# Tuning an antibody Fv against a Babesia ribonuclease P/MRP subunit

A lone phenylalanine sits among the leucines, lysines and glutamines of the helical site on this target, a ribonuclease P/MRP protein subunit from Babesia. Every structure and binding change here is a computed prediction, not a measurement.

Target: MGRRKNRWVLAKVNLQDQTQEAAASARIFTREAFDTEITRICDVLFGSIGGGYVADATNVVLVNETESLVLLQTKRCFLPKVICVLRCLERVQKVPVTVDVLHIGGTLHQCKKLLFSKLLRTLSQLQALTLGQSAPKPAFTHKTLEAIKEVEKLRNPTT

Starting Fv: VH: QVQLQESGPGLVKPSETLSLTCTVSGGSMSLALWSWIRQPPGKGLEWIGYILFSEFTEYNPSLKSRVTISVDTAKNQFSLNLNSVTAADTAVYYCARSPLFPDPSEPLPPDDHVWGQGTPVTVSS VL: DIVMTQSPLSLPVTPGEPASMSCRSSQSLLSGGVPSLYDWYLQKPGQSPQLLIYLMSNRASGVSDRFSGSGSGTNFTLKISRVEAEDVGVYYCMQRNPDLFTFGPGTKVDIK

A model of the two together, with the target as the first chain:
Amino acid sequence: MGRRKNRWVLAKVNLQDQTQEAAASARIFTREAFDTEITRICDVLFGSIGGGYVADATNVVLVNETESLVLLQTKRCFLPKVICVLRCLERVQKVPVTVDVLHIGGTLHQCKKLLFSKLLRTLSQLQALTLGQSAPKPAFTHKTLEAIKEVEKLRNPTT
Amino acid sequence: QVQLQESGPGLVKPSETLSLTCTVSGGSMSLALWSWIRQPPGKGLEWIGYILFSEFTEYNPSLKSRVTISVDTAKNQFSLNLNSVTAADTAVYYCARSPLFPDPSEPLPPDDHVWGQGTPVTVSS
Amino acid sequence: DIVMTQSPLSLPVTPGEPASMSCRSSQSLLSGGVPSLYDWYLQKPGQSPQLLIYLMSNRASGVSDRFSGSGSGTNFTLKISRVEAEDVGVYYCMQRNPDLFTFGPGTKVDIK
Repeated sequence: MGRRKNRWVLAKVNLQDQTQEAAASARIFTREAFDTEITRICDVLFGSIGGGYVADATNVVLVNETESLVLLQTKRCFLPKVICVLRCLERVQKVPVTVDVLHIGGTLHQCKKLLFSKLLRTLSQLQALTLGQSAPKPAFTHKTLEAIKEVEKLRNPTT
Repeated sequence: QVQLQESGPGLVKPSETLSLTCTVSGGSMSLALWSWIRQPPGKGLEWIGYILFSEFTEYNPSLKSRVTISVDTAKNQFSLNLNSVTAADTAVYYCARSPLFPDPSEPLPPDDHVWGQGTPVTVSS
Repeated sequence: DIVMTQSPLSLPVTPGEPASMSCRSSQSLLSGGVPSLYDWYLQKPGQSPQLLIYLMSNRASGVSDRFSGSGSGTNFTLKISRVEAEDVGVYYCMQRNPDLFTFGPGTKVDIK
């Protein structure tokens, strides 16, 4: 068991086509969709054997549709390759996307802090919208509260 | 109904650490901002900080270098440590459950915003 | 930093008459474009503060409909339609920002 051998990558995944419905967003923001695409790109970039090691060491820990966020965990030694994979990620479930890496760090704690901060800001924005509008958006508020609970449950992986 | 009670020493010497505990009764600590607020004698309220769950904290920037808020879920308590106190830290200290942000599709529960009674703390030689 | 002001700082009132007080914030938006939202608290003599109005205009549980909150941008108003003797105390506005909660200096309401 090593010290700080894990790396955590928080990324925002933007849909290029803003005309897509909520169903397209729900389809691509799953662990399975990202894991499939990451594994495919690993194979393309690093070959079957090398790409297999990178993909096997890389976990899609959290996928959040509301904030369009993905949290990855990988080994320190594979971090540069995982960043290359994210730079090559142009589609998820055949939907065109772009990826912005927001944070890279050695601790889950810092990622959780960033996630809580973003989600609390989103709650404030949603409440301001309901005060300025006659029709509230309760589904978005509920999804954001559930995301906060999901982030709380994140734990370091066992080795 | 949730109730909050502050406990700790009422007198602390300068340069020492002020340690206060808030005990939550009538329910478990739920999803909320568990906060500390203080009020110097004859003055207004000052927000110190909050903790969300056991690990996410935000602090007043003027106090951030000296403040730690923590949770003991087994005891249903959260605590304030304020280091290196001076006479300026003399105040009544309140703990509070602050609502996170109400779900607009549901009524606000009556105990979603609860304050303790407050505990006076004097910093003196 | 956000500076909160309240006006008036002292408000003598006559039971049965309306009363009004205001709160002002130095900023209408916080970092990242997060809107400012506001609460009102009443601290009666010898008591802990209690929530009156949350999120600009929503009355807390058990709060009389004599109290109403309103405002936009950096200006926020609390109104009491008919003052009662039990309304005596110090009224604090608080700006809600998940990064920094800030109280105003308070408006002290006393019977004239």

HC and LC mark the antibody's heavy and light chains, each numbered sequentially. Residues without a chain label belong to the target.

## Step 1: HC S30D/F56Y

HC S30, in CDR-H1, has no steady target contact, while HC F56, in CDR-H2, packs against K113, F116, S117 and L120. The double variant is predicted to bind more strongly than the starting design and becomes the current lead.

The tyrosine keeps the same neighbours, and the aspartate makes no steady contact either. HC L100 reaches L145, and the HC F101 backbone hydrogen-bonds to Q127. Neither mutation can be credited individually.

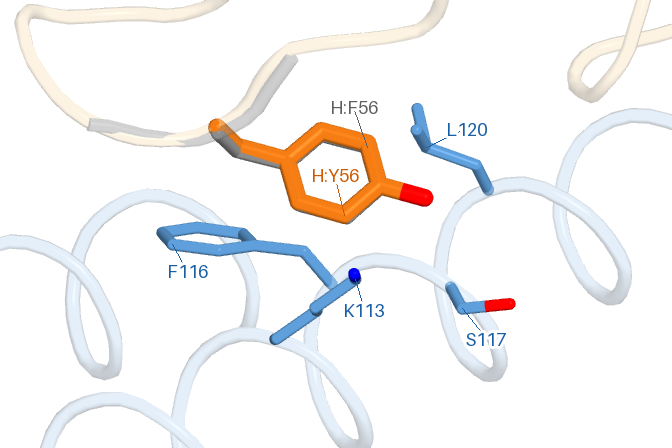
HC F56Y beside K113, F116, S117 and L120, with the old side chain gray, the new one orange and target residues blue. Each close-up shows one of several predicted models, with close polar atoms joined by dashes; the discussion ignores those that don't recur across predictions.

## Step 2: LC S31G/P98L

LC S31, in CDR-L1, grazes R121, and LC P98, in CDR-L3, rests on L120 and S124. Scoring this pair suggests far poorer binding, so the lead stands.

Glycine loses touch with the target, leucine keeps only L120, and the contacts gained in step 1 disappear. Both mutations add backbone freedom, which may unsettle the loops.

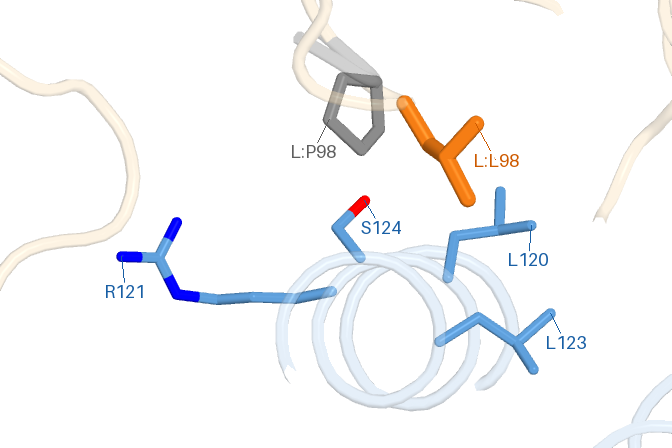
LC P98L with L120, R121, L123 and S124.

## Step 3: HC P102V

HC P102, in CDR-H3, only brushes Q127 in the current lead. Valine is thought to leave the antibody better able to bind, and it is carried forward.

The backbone hydrogen bond to Q127 moves from HC F101 to HC V102. HC F101 adds L126 and T130 to its packing, and HC L31 reaches L145. Removing the proline ring probably lets the neighbouring phenylalanine seat more fully.

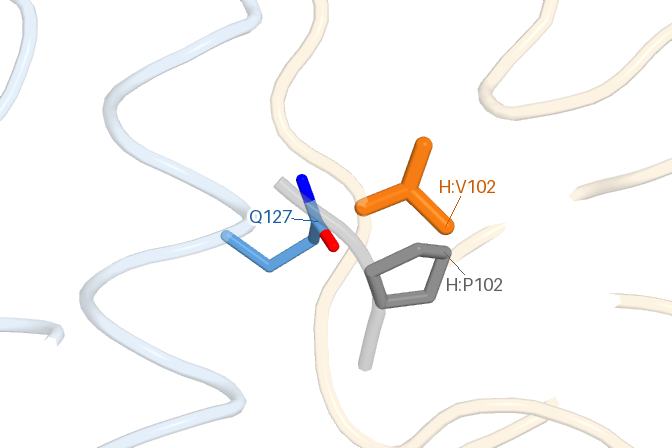
HC P102V next to Q127.

## Step 4: HC Y50L/F53H

In CDR-H2, HC Y50 just reaches L120, and HC F53 lies against F116, I148 and E152. Predicted binding is much weaker than in the current lead, and both mutations are dropped.

Leucine makes no steady contact, and histidine only grazes E152. The salt bridge from HC E55 to K112 breaks, and HC D30 ends up near the like-charged E152. A smaller, polar ring may suit the hydrophobic F116/I148 patch poorly, though HC Y50L could contribute.

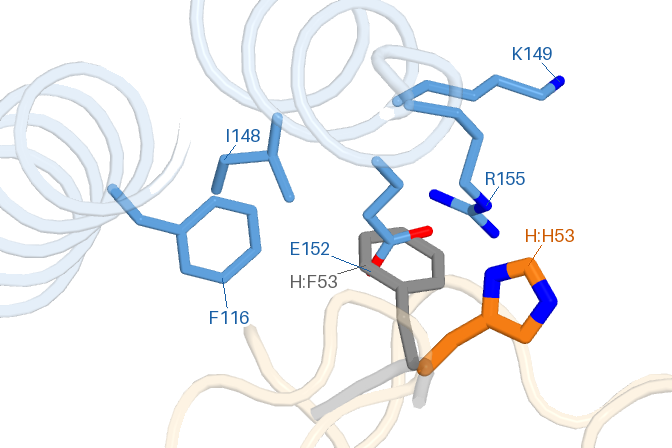
HC F53H with F116, I148, K149, E152 and R155.

## Step 5: HC Y56F

HC Y56 covers K113, F116, S117 and L120. Scoring the reversion suggests essentially unchanged binding, and tyrosine stays.

Phenylalanine covers the same residues, so the hydroxyl looks dispensable. That hints at a role for HC S30D in step 1, but the background has since changed.

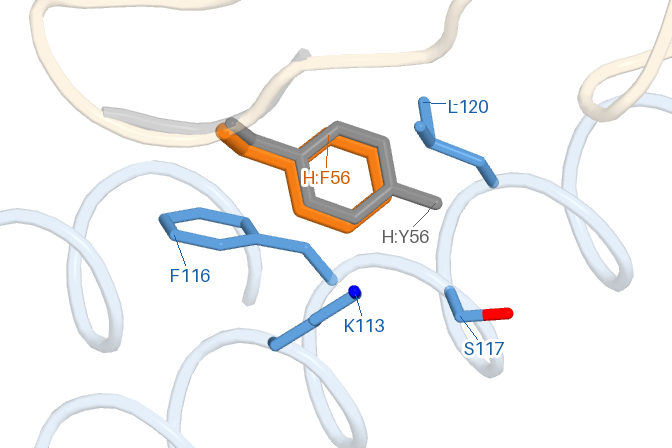
HC Y56F against K113, F116, S117 and L120.

## Step 6: HC V102I

HC V102 hydrogen-bonds to Q127 through its backbone. The isoleucine variant is expected to be about as able to bind, so valine is retained.

That bond persists, and the extra carbon finds no packing partner, which likely explains the tie. Elsewhere, LC P35 gains S124 while LC S31 loses a backbone hydrogen bond to R121.

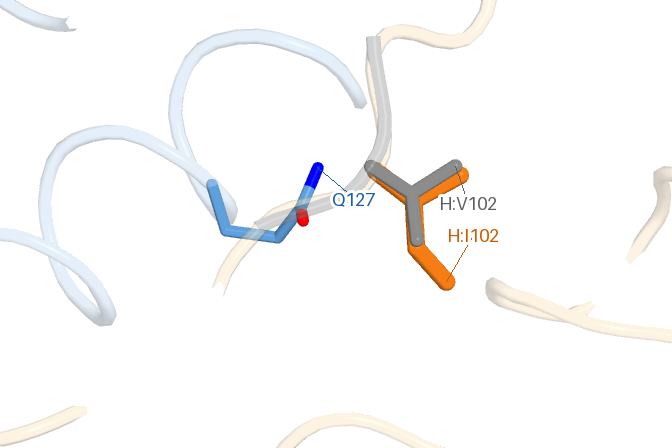
HC V102I next to Q127.

## Step 7: HC L52I/F53K

HC L52 sits on F116 and L120, beside HC F53 on F116, I148 and E152. Modelled binding is weaker with this pair, which is set aside.

Isoleucine loses L120, lysine barely reaches E152, and the K112 salt bridge goes. Lost hydrophobic packing is a plausible cause, with either mutation potentially involved.

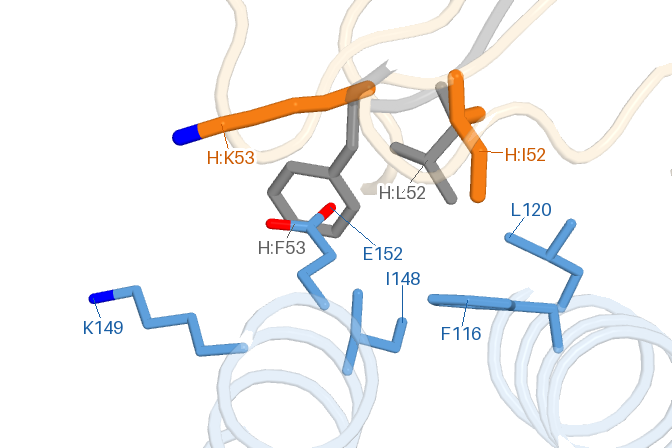
HC L52I/F53K with F116, L120, I148, K149 and E152.

## Step 8: HC E55M/F101Q

HC E55 packs on K112 and F116 and forms the K112 salt bridge. HC F101 spans L123, L126, Q127, T130 and T141. Scoring suggests poorer binding, and the lead is unchanged.

Methionine adds H109 but cannot pair with a charge. Glutamine touches only T141 and L145, leaving the phenylalanine's leucine partners behind. Either loss could account for the result.

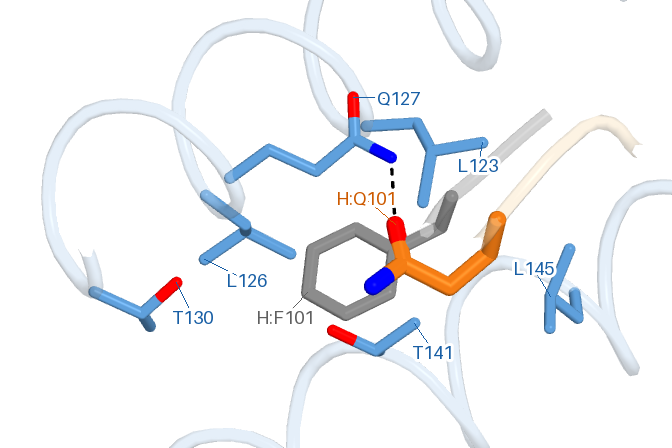
HC F101Q with L123, L126, Q127, T130, T141 and L145.

## Step 9: HC F101L

Here only the HC F101 ring, lying between L123, L126, Q127, T130 and T141, is replaced. Leucine is thought to leave the Fv less able to bind and is not kept.

It holds just Q127 and T141, and the adjacent HC L100 comes off L120 and L123. Hydrophobicity alone seems insufficient without the ring's reach and flat surface.

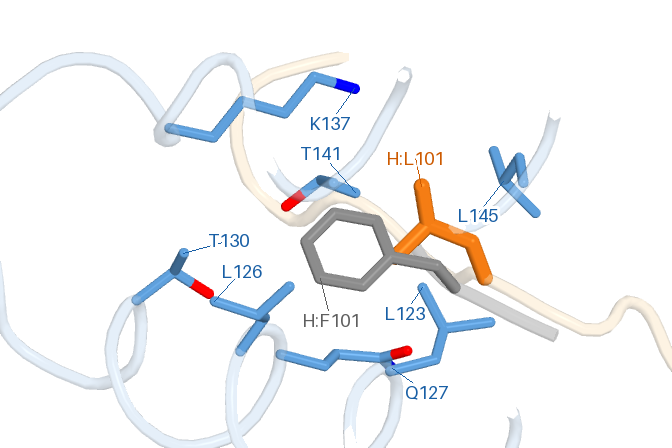
HC F101L with L123, L126, Q127, T130, K137, T141 and L145.

## Step 10: HC L52F/F101Y

HC L52 contacts F116 and L120, and HC F101 occupies the surface around L123 and L126. The variant's predicted hold on the target is weaker than the lead's, so it goes no further.

HC F52 adds I148, and tyrosine keeps the old ring's contacts except T130. However, HC L31 and HC L100 both leave L145. The extra bulk may shift the loops.

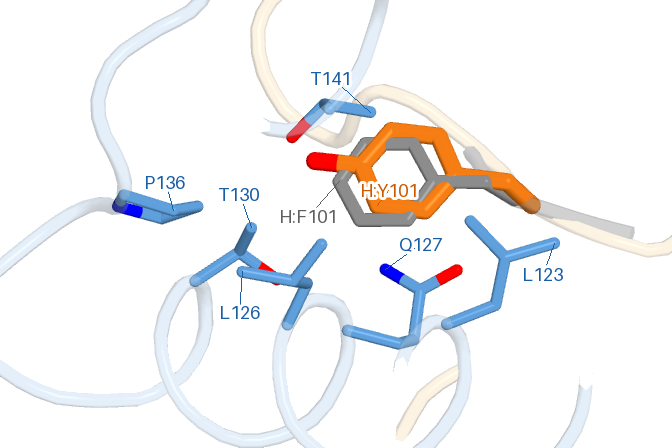
HC F101Y with L123, L126, Q127, T130, P136 and T141.

## Step 11: HC F53K

HC F53, resting on F116, I148 and E152, now changes by itself. Scoring points to poorer binding, so phenylalanine remains.

Lysine packs against E152 without forming a salt bridge and gives up F116 and I148. HC E55 also loses K112. The ring apparently both covers the hydrophobic patch and helps position CDR-H2.

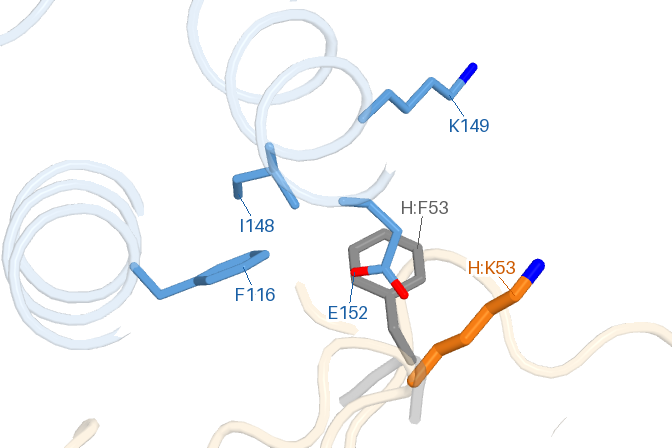
HC F53K with F116, I148, K149 and E152.

## Step 12: HC F53L with LC L55D

HC F53 meets F116, I148 and E152, while LC L55, in CDR-L2, lies on Q127 and L131. Together the mutations are expected to leave the antibody far less able to bind, and they are discarded.

HC L53 only skims E152, and HC L52 slips off L120. The aspartate keeps both neighbours and hydrogen-bonds to Q127, but placing a charge against L131 may be costly. The lost ring may hurt too.

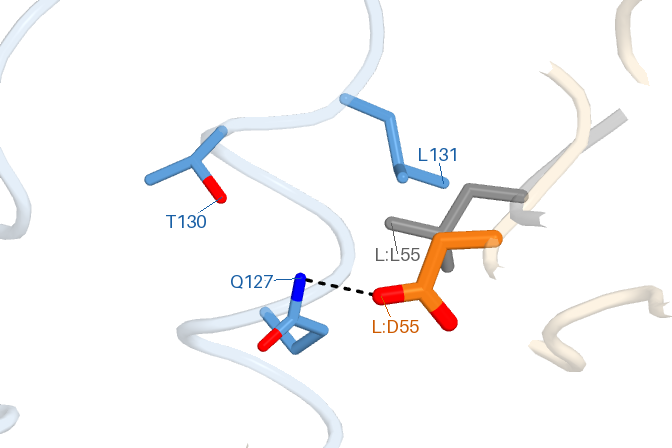
LC L55D with Q127, T130 and L131.

## Step 13: HC F101W/V102P

HC F101 packs from L123 across to T141, and the HC V102 backbone binds Q127. Computed binding is weaker than in the current lead, which stays.

Tryptophan misses L126 and T130, while proline still makes the backbone hydrogen bond. The larger ring may fit badly, but undoing step 3 could explain the loss by itself.

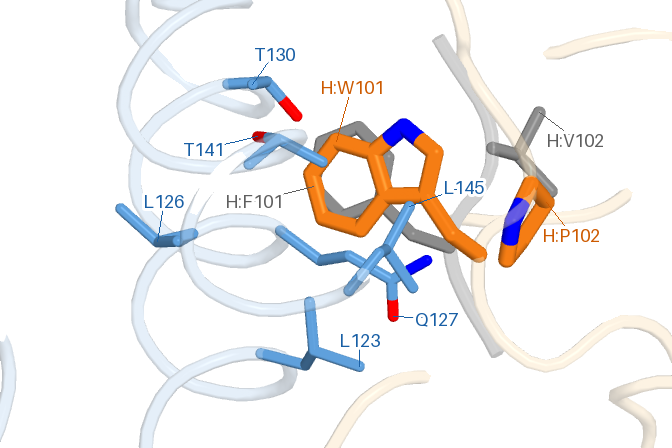
HC F101W/V102P with L123, L126, Q127, T130, T141 and L145.

## Step 14: LC M56I

LC M56, in CDR-L2, packs only on L131. Scoring suggests roughly unchanged binding, and methionine is kept.

Isoleucine makes only glancing contact with L131, so this peripheral packing probably contributes little.

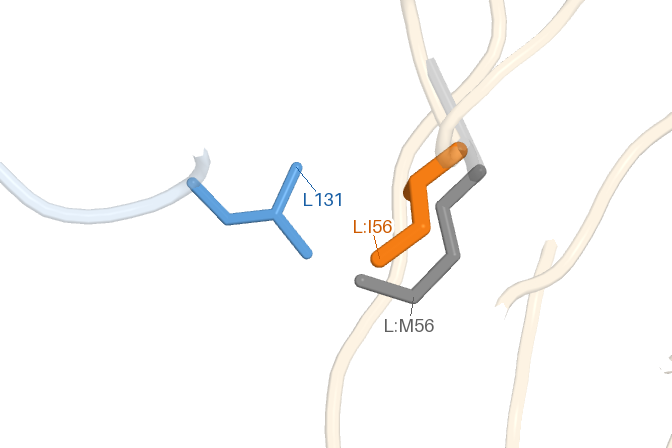
LC M56I beside L131.

## Step 15: HC Y56L/F101P

HC Y56 covers K113, F116, S117 and L120, and HC F101 spans L123, L126, Q127, T130 and T141. The pair is thought to leave the Fv less able to bind and is dropped.

Leucine no longer reaches L120, and proline keeps only L123 and Q127. Smaller side chains likely leave gaps, although their separate costs are unknown.

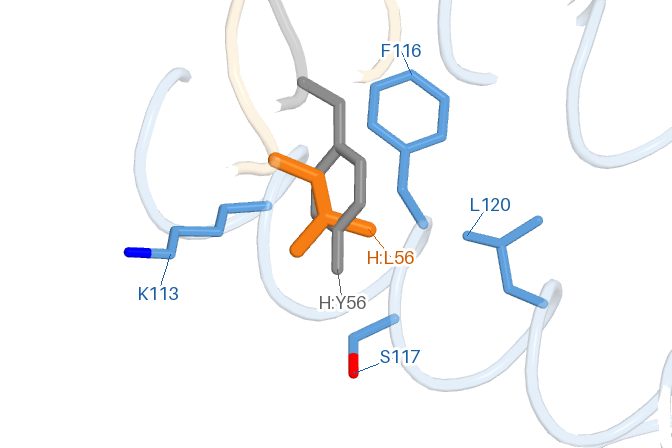
HC Y56L with K113, F116, S117 and L120.

## Step 16: HC F101Y with LC M56I

HC F101 sits on its patch around L123 and L126, and LC M56 on L131. Predicted binding is about as strong as in the current lead, which is retained.

Tyrosine again keeps everything but T130, and isoleucine packs on L131. Since LC M56I alone was neutral, tyrosine appears tolerated, making HC L52F the likelier cause of the loss in step 10.

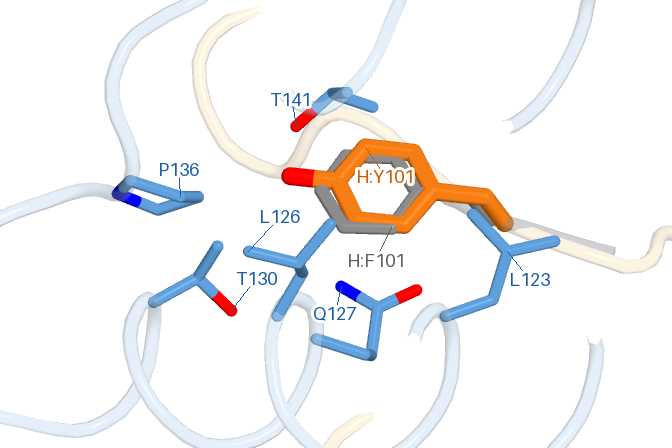
HC F101Y with L123, L126, Q127, T130, P136 and T141.

## The resulting design

The best design carries HC S30D/F56Y/P102V. It is predicted to bind far better than the starting Fv, with a confidently modelled interface.

Final Fv: VH: QVQLQESGPGLVKPSETLSLTCTVSGGSMDLALWSWIRQPPGKGLEWIGYILFSEYTEYNPSLKSRVTISVDTAKNQFSLNLNSVTAADTAVYYCARSPLFVDPSEPLPPDDHVWGQGTPVTVSS VL: DIVMTQSPLSLPVTPGEPASMSCRSSQSLLSGGVPSLYDWYLQKPGQSPQLLIYLMSNRASGVSDRFSGSGSGTNFTLKISRVEAEDVGVYYCMQRNPDLFTFGPGTKVDIK

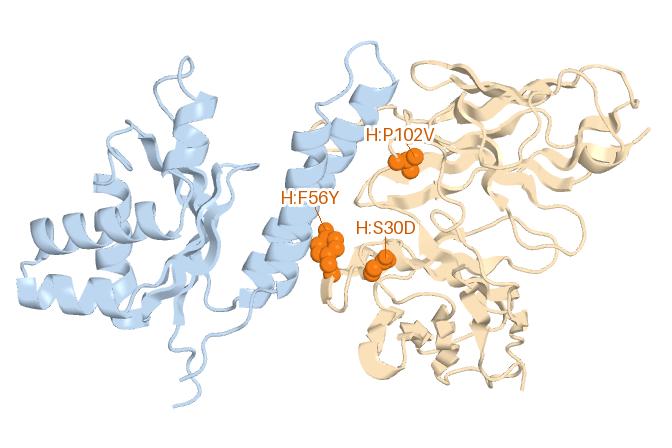
The final complex, with the target pale blue, the binder pale orange and side chains that differ from the start as orange spheres.

## What this target wants

The predictions favor aromatic rings on the helices' hydrophobic patches. The clearest cases are phenylalanine at HC 53, against F116 and I148, and phenylalanine or tyrosine at HC 101, against L123 and L126. Either ring serves at HC 56, over F116 and L120. At HC 102, valine or isoleucine is favored over proline, probably because they let HC F101 settle.

Around these rings, the model keeps leucines at HC 31, 52 and 100, plus salt bridges from HC E55 to K112 and LC D99 to R121, though none was tested alone. LC 56 accepts methionine or isoleucine.

The predictions argue against lysine at HC 53, despite the nearby E152, and against leucine at HC 101. On evidence from paired mutations, they also discourage other small or polar replacements for the rings, extra bulk at HC 52, a charge at LC 55 and loosening the light-chain loops at LC S31 and P98.